# Fitting a nanobody to an acetoacetate metabolism regulator

A phenylalanine on a glycine-flanked loop marked one edge of the site, which ran across helical leucines to a strand bearing a lysine. The target was the acetoacetate metabolism regulator, a two-component response regulator from Gammaproteobacteria, and the binder was a 115-residue nanobody. All structures and outcomes described here were predicted by a structural model and, though plausible, remain unverified by measurement.

Target sequence: MMDICKDTAKIALSQASVLISGESGTGKELIARAIHYNSRRAKGPFIKVNCAALPESLLESELFGHEKGAFTGAQTLRQGLFERANEGTLLLDEIGEMPLVLQAKLLRILQEREFERIGGHQTIKVDIRIIAATNRDLQAW

Starting nanobody: QVQLVESGGGLVQAGGSLRLSCAASGFTVEEYIMYWYRQAPGKEREWVAAIIDYEDRTEYADSVKGRFTISRDNAKNTVYLQMNSLKPEDTAVYYCYVILDDEYWGQGTQVTVSA

Computed backbone of the complex, before any changes:
């Protein structure tokens, strides 16, 4: 059920997840920005992350954030990109490079609109439009 | 106005050391994961190191583990990359990087390691 490619047939007329495929270049980002700025989320954040640019642990840290740890700082909790993109749009560029374990977590957000930070047990509710981009036909999806 | 300004690059012989700096403005480096990337001529930009916000955790690409150290000075809002035991294959333009509301890259600083 966690299959972003199935969602491409449901190209969002409003609020649905979107998959953009095509050869590499800036065209996919421009399309994603156009979708965002012509949507009811236009005043919310638009955030881009390239799934291929980051190793898995850092991609997970960026997306999900961390619960506050044992360190003494007053700001030990980190809000991830899913939290920071709330009421906005998150572009996941090169989605085919996302590790399978993270794809499973992404499915929960797409279906249930909630997640937990790394190391935490608090359920965080979010309202995000996900736009996924790839330059490949991903049969394993 | 987010800015990342790298400095400290140069020419060094193999086995030598350099320390790169990334002076940040428009945000607080401690609040975000800060990254170093590099791009050798004719190659794709590749990740080198990261320092995780508030937790002082660091992570490194396998090719630089044990030789490079990322750190930060929160009072100066600056991130560093200490590069030791440099090899010719470390020759590249080195970039500082952060994800805020968008991706931000510095202008890069050239590191050249001669045999």
């Amino acid at each position: 059920m966690m299959d972003i490619c199935k969602d491409t047939a449901k190209i969002a007329l409003s609020q649905a997840s979107v998959l953009i495929s095509g050869e590499s270049g800036t065209g996919k980002e421009l399309i994603a920005r156009a979708i965002h700025y012509n949507s009811r989320r236009a005043k919310g954040p638009f955030i881009k992350v390239n799934c291929a640019a980051l190793p898995e642990s850092l991609l997970e840290s960026e997306l999900f954030g961390h619960e506050k740890g044992a360190f003494t700082g007053a700001q030990t909790l980190r809000q991830g990109l899913f939290e920071r993109a709330n009421e906005g749009t998150l572009l996941l560029d090169e989605i085919g490079e996302m590790p399978l374990v993270l794809q499973a977590k992404l499915l929960r957000i797409l279906q249930e609109r909630e997640f937990e930070r790394i190391g935490g047990h608090q359920t965080i509710k979010v309202d995000i439009r996900i736009i996924a981009a790839t330059n490949r036909d991903l049969q394993a999806w | 106005q987010v800015q990342l300004v790298e400095s400290g690059g140069g020419l060094v012989q193999a086995g030598g050391s350099l320390r790169l700096s990334c002076a940040a403005s428009g945000f607080t480096v401690e609040e975000y994961i800060m990254y170093w990337y590099r791009q050798a001529p004719g190659k794709e930009r590749e990740w080198v190191a990261a320092i995780i916000d508030y937790e002082d955790r660091t992570e490194y690409a396998d090719s630089v583990k044990g030789r490079f150290t990322i750190s930060r000075d929160n009072a100066k809002n600056t991130v560093y990359l200490q590069m030791n035991s440099l090899k010719p294959e470390d020759t590249a333009v080195y970039y500082c990087y952060v994800i805020l509301d968008d991706e931000y890259w510095g202008q890069g600083t050239q590191v050249t390691v001669s045999a």

Numbering is sequential along each chain and follows no antibody scheme. Each round edited the incumbent, the best binder so far.

## Round 1: I33→T/Y35→I

In CDR1, I33 lay against target S61, E62 and R78, while Y35 covered target L54 and L58 and hydrogen-bonded to E62. Predicted binding strength for the variant was far lower than for the incumbent. No reliable pose emerged, leaving the cause uncertain.

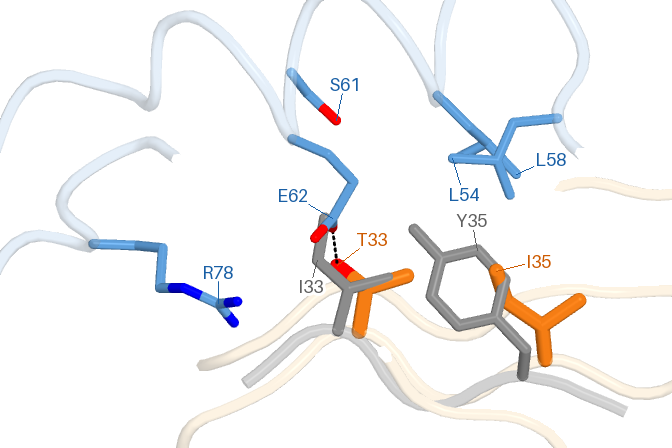
I33→T/Y35→I near target L54, L58, S61, E62 and R78, with old side chains gray, new ones orange and target residues blue. Throughout, dashed lines are the polar contacts of just the one model drawn; the text follows the consensus of the predictions, so the two can differ.

## Round 2: E31→Q/Y32→N/Y35→S

Binder E31 grazed target R78, Y32 rested on target R84, and Y35 spanned target L54, L58 and E62. The edited binder was expected to bind far less avidly than the incumbent. It could not be placed with confidence. Losing Y35, as in round 1, was a plausible cause.

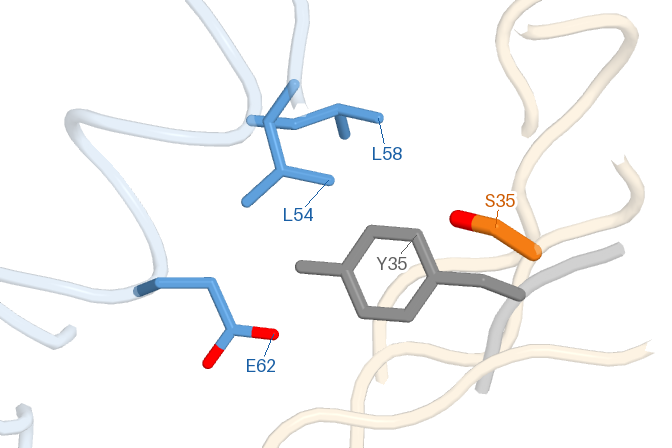
Y35→S beside target L54, L58 and E62.

## Round 3: Y32→R/D53→S/I99→D

Binder Y32 met target R84, D53 in CDR2 paired with target R78, and I99 in CDR3 touched target V49, E62 and L81. The edits amounted to a large predicted downgrade, without a dependable pose. An arginine near R84, an aspartate near E62 or the removal of a salt bridge could each have contributed.

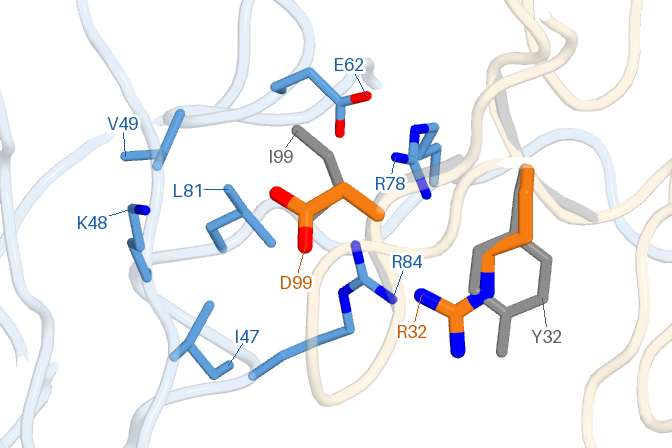
I99→D and Y32→R, overlaid on the earlier pose, near target V49, E62, L81 and R84.

## Round 4: E31→S/Y97→L/D102→L

Binder E31 brushed target R78. In CDR3, Y97 had no steady partner, and D102 formed a salt bridge with target R33, close to the like-charged E29. Following the edits, the modelled complex showed severely impaired binding. S31 still brushed R78, L97 made no steady contact, and L102 only skimmed target R33 and F46. The lost salt bridge, or a structural role for Y97, may have mattered.

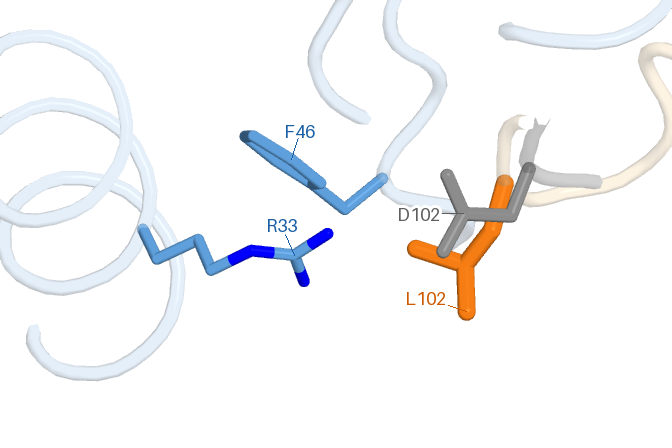
D102→L beside target R33 and F46.

## Round 5: R57→Y

R57 in CDR2 scarcely reached target S61. The edit was predicted to leave the binder about as potent as the incumbent, which stayed. The tyrosine settled on target F71, but binder E103 stopped packing against target K48, perhaps cancelling the gain.

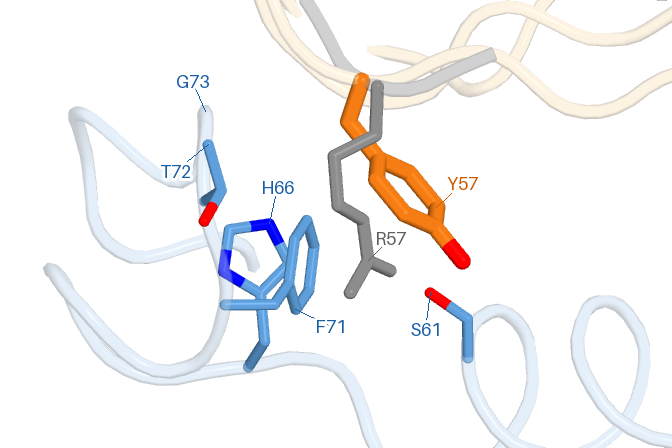
R57→Y near target S61, H66 and F71.

## Round 6: Y54→S

Y54 in CDR2 leaned on target Q75 and T76. With the edit, the computed interaction was reinforced, and the variant became the incumbent. Serine merely grazed target G73, so new contacts did not explain the gain. Possibly the bulky ring had fitted this loop awkwardly.

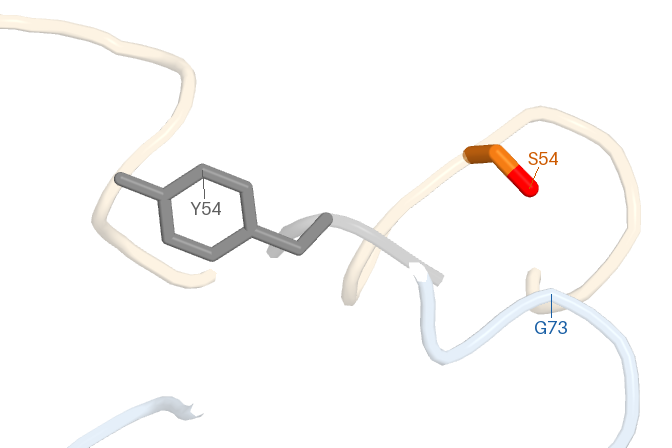
Y54→S near target G73, with the old binder overlaid on the new pose.

## Round 7: I52→F/R57→Y

In CDR2, I52 touched target L58, and R57 now lay against target F71. Predicted binding strength was higher than for the incumbent, and both edits were carried forward. F52 reached target L58, S61 and F71, while Y57 covered F71 and G73, and several other contacts shifted. Two rings around the target's phenylalanine probably made a better nonpolar fit. Since R57→Y had been neutral earlier, F52 or the pairing seemed responsible.

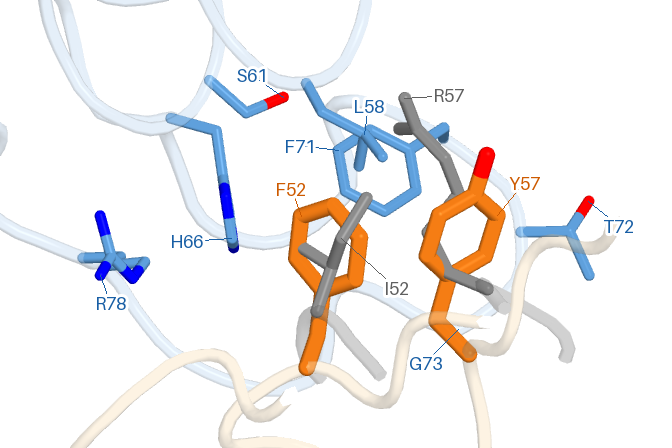
I52→F/R57→Y among target L58, S61, F71 and G73.

## Round 8: S54→T

Binder S54 now hydrogen-bonded to the backbone of target G73. The threonine variant was expected to bind about as avidly as the incumbent and was not kept. T54 lightly touched target G73 and T76, while binder Y57 gained contact with target T72, apparently an even exchange.

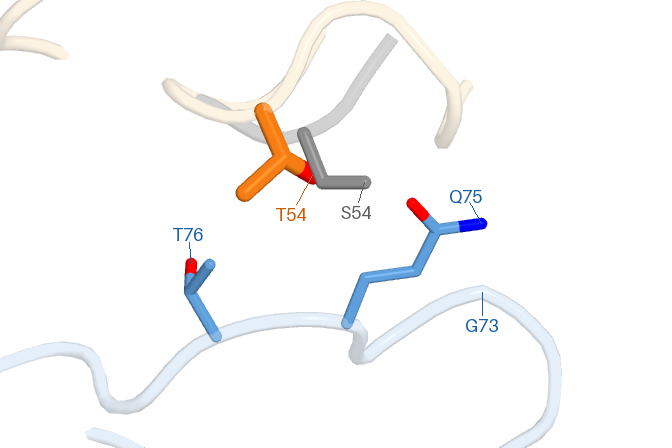
S54→T near target G73, Q75 and T76.

## Round 9: S54→G

This edit removed the binder hydroxyl that bonded to target G73. It was essentially neutral for predicted binding, and serine stayed. Glycine had no steady contact, and binder E55 replaced D56 as a hydrogen-bond partner of target Q75, through that residue's backbone. The serine's bond appeared dispensable.

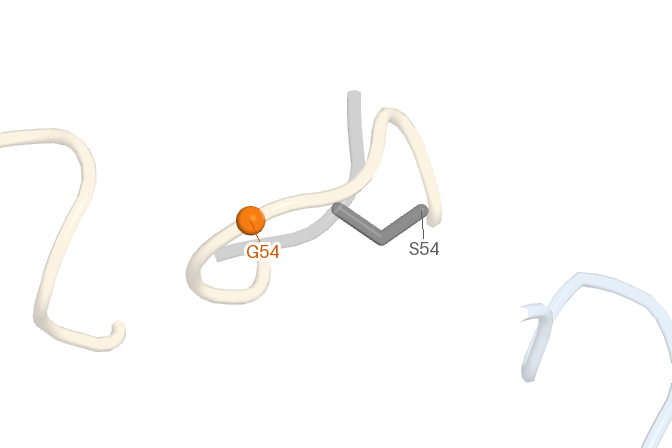
S54→G, with the old binder overlaid on the new pose and no target residue close enough to draw.

## Round 10: Y35→S/S54→Y

Binder Y35 engaged target L54, L58 and E62, and S54 bonded to target G73. After the edits, the modelled complex showed greatly impaired binding. S35 hardly reached L58. Y54 spread over target H66, F71, G73 and A74, while binder F52 and Y57 lost F71. Both the missing Y35 ring and competition for F71 may have hurt.

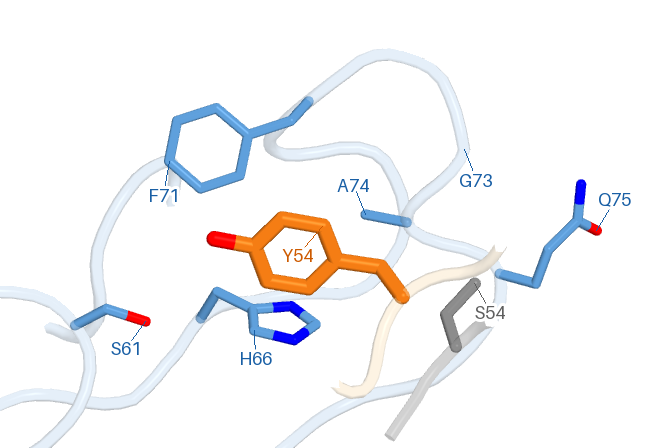
S54→Y near target H66, F71, G73 and A74.

## Round 11: D53→E

Binder D53 rested against target R78. The edit was predicted to render the binder less potent than the incumbent. Glutamate formed a salt bridge with R78, but binder S54 and D56 lost their hydrogen bonds to target G73 and Q75. The longer side chain may have displaced CDR2.

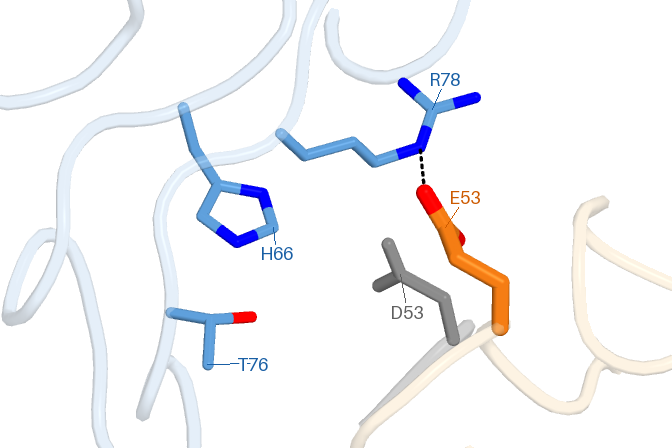
D53→E near target H66, T76 and R78.

## Round 12: Y32→N/Y57→H

Binder Y32 only brushed target R84 at this stage, and Y57 covered target F71 and G73. The edits undermined the computed interaction. N32 grazed target R78, while H57 kept both contacts and added a hydrogen bond to the backbone of target T72. That bond apparently could not repay the loss of two tyrosines.

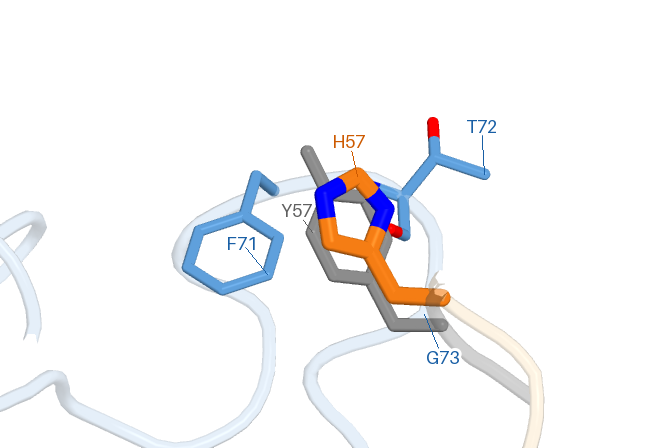
Y57→H beside target F71, T72 and G73.

## Round 13: E55→G/L100→I/D102→N

E55 in CDR2 had no steady partner, and L100 in CDR3 skimmed target I47, L81 and R84. Binder D102 formed salt bridges with target R33 and K48 but sat near E29. Binding strength was predicted to exceed the incumbent's, and all three edits were kept.

G55 grazed target Q75, and I100 retained the same light contacts. N102 still lay against K48 and now hydrogen-bonded to E29. Relief of charge repulsion may have outweighed the lost salt bridges and CDR2 hydrogen bonds, although no edit was tested alone.

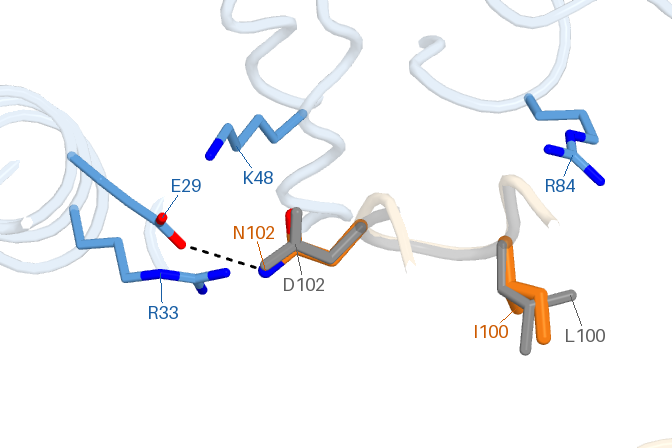
D102→N and L100→I near target E29, R33, K48 and R84.

## Round 14: Y32→P/Y35→L

Binder Y32 again rested on target R84, and Y35 held target L54, L58 and E62. The variant was expected to bind far less avidly than the incumbent, and its pose was uncertain. Leucine could not supply the hydrogen bond to E62, and proline may have distorted CDR1.

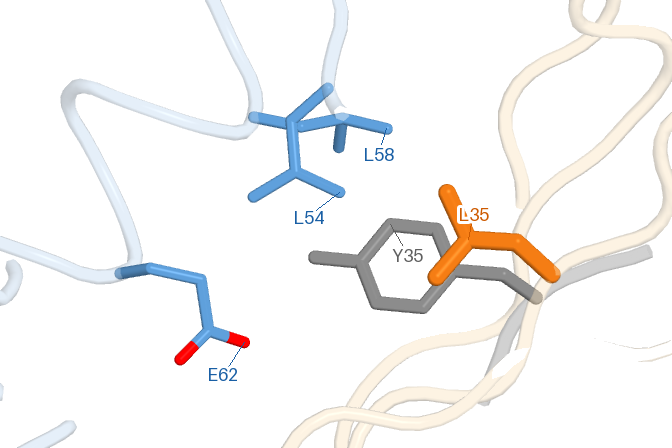
Y35→L beside target L54, L58 and E62.

## Round 15: Y57→S

Binder Y57 lay across target F71 and G73. The edit was a predicted downgrade to binding. Serine kept G73 and bonded to the backbone of target T72, but lost F71. Covering that ring seemed worth more than a new hydrogen bond.

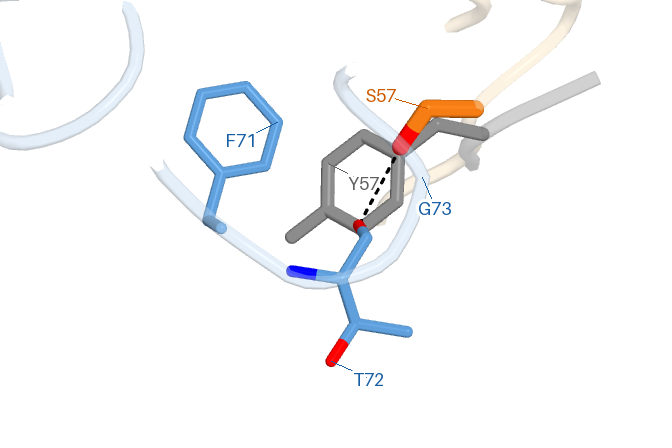
Y57→S beside target F71, T72 and G73.

## Round 16: F52→L/Y97→G

Binder F52 bridged target L58, S61 and F71, while Y97 brushed target A53 and L54. Following the edits, the modelled complex showed sharply impaired binding. L52 retained only F71, and G97 had no steady contact. Binder E59 and E103 gained contacts with target L58 and N50, respectively. Leucine may have left a gap, and glycine may have loosened the base of CDR3.

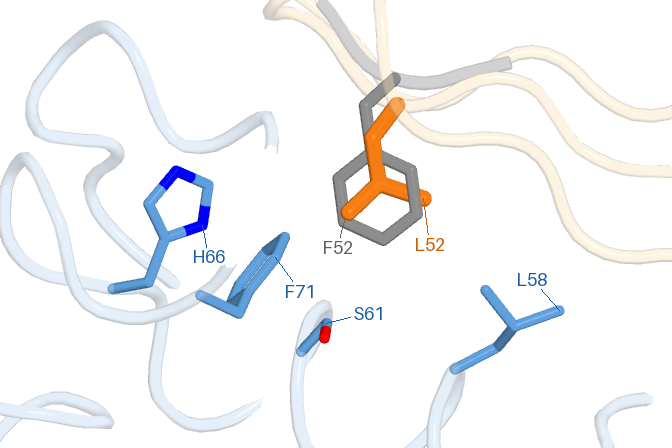
F52→L near target L58, S61, H66 and F71.

## Round 17: Y57→F/D101→S

Binder Y57 touched target F71 and G73, and D101 in CDR3 shared a backbone hydrogen bond with target K48. The edits were predicted to make the binder far less potent than the incumbent. Both new residues preserved those contacts, though binder N102 lost its packing against K48. The contacts did not account for so large a drop.

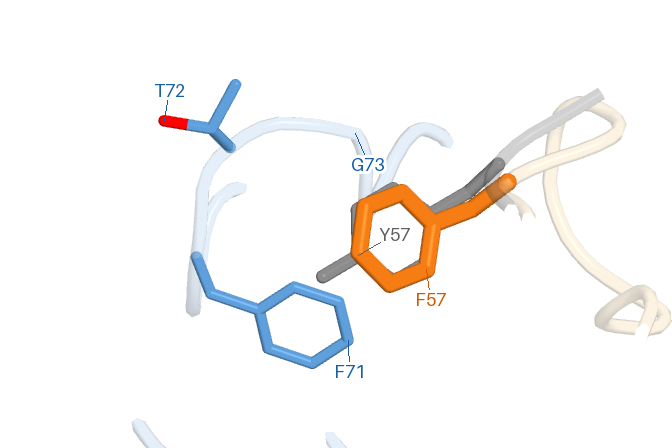
Y57→F beside target F71, T72 and G73.

## The final design and the target's preferences

The best design came from round 13. It carried I52→F/Y54→S/E55→G/R57→Y/L100→I/D102→N and was predicted to bind far better than the start, with a confidently modelled interface.

Final nanobody: QVQLVESGGGLVQAGGSLRLSCAASGFTVEEYIMYWYRQAPGKEREWVAAIFDSGDYTEYADSVKGRFTISRDNAKNTVYLQMNSLKPEDTAVYYCYVIIDNEYWGQGTQVTVSA

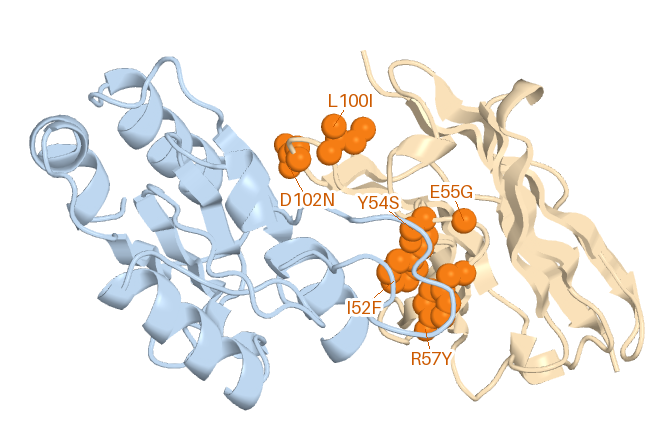
The final complex, with the target pale blue, the binder pale orange and side chains that differ from the start as orange spheres.

The predictions favored aromatic cover for the target's nonpolar residues. Binder Y35 lay over target L54 and L58 and bonded to E62, while binder F52 and Y57 shared target F71. Framework Y37 and W47, never edited, met target A53, P55 and L58, and binder I33 and I99 packed around target E62.

At the edges, the favored binder had a small residue at 54, aspartate rather than glutamate at 53 facing target R78, and a neutral amide at 102 beside target E29, though that amide arrived with other edits. Binder D101 and E103 held target K48 through a backbone bond and a salt bridge.

The predictions disfavored trading the tyrosine at 57 for a smaller hydrogen-bonding residue. Every variant lacking Y35 or Y97 also fared far worse, always alongside other edits, so both tyrosines appeared best left in place.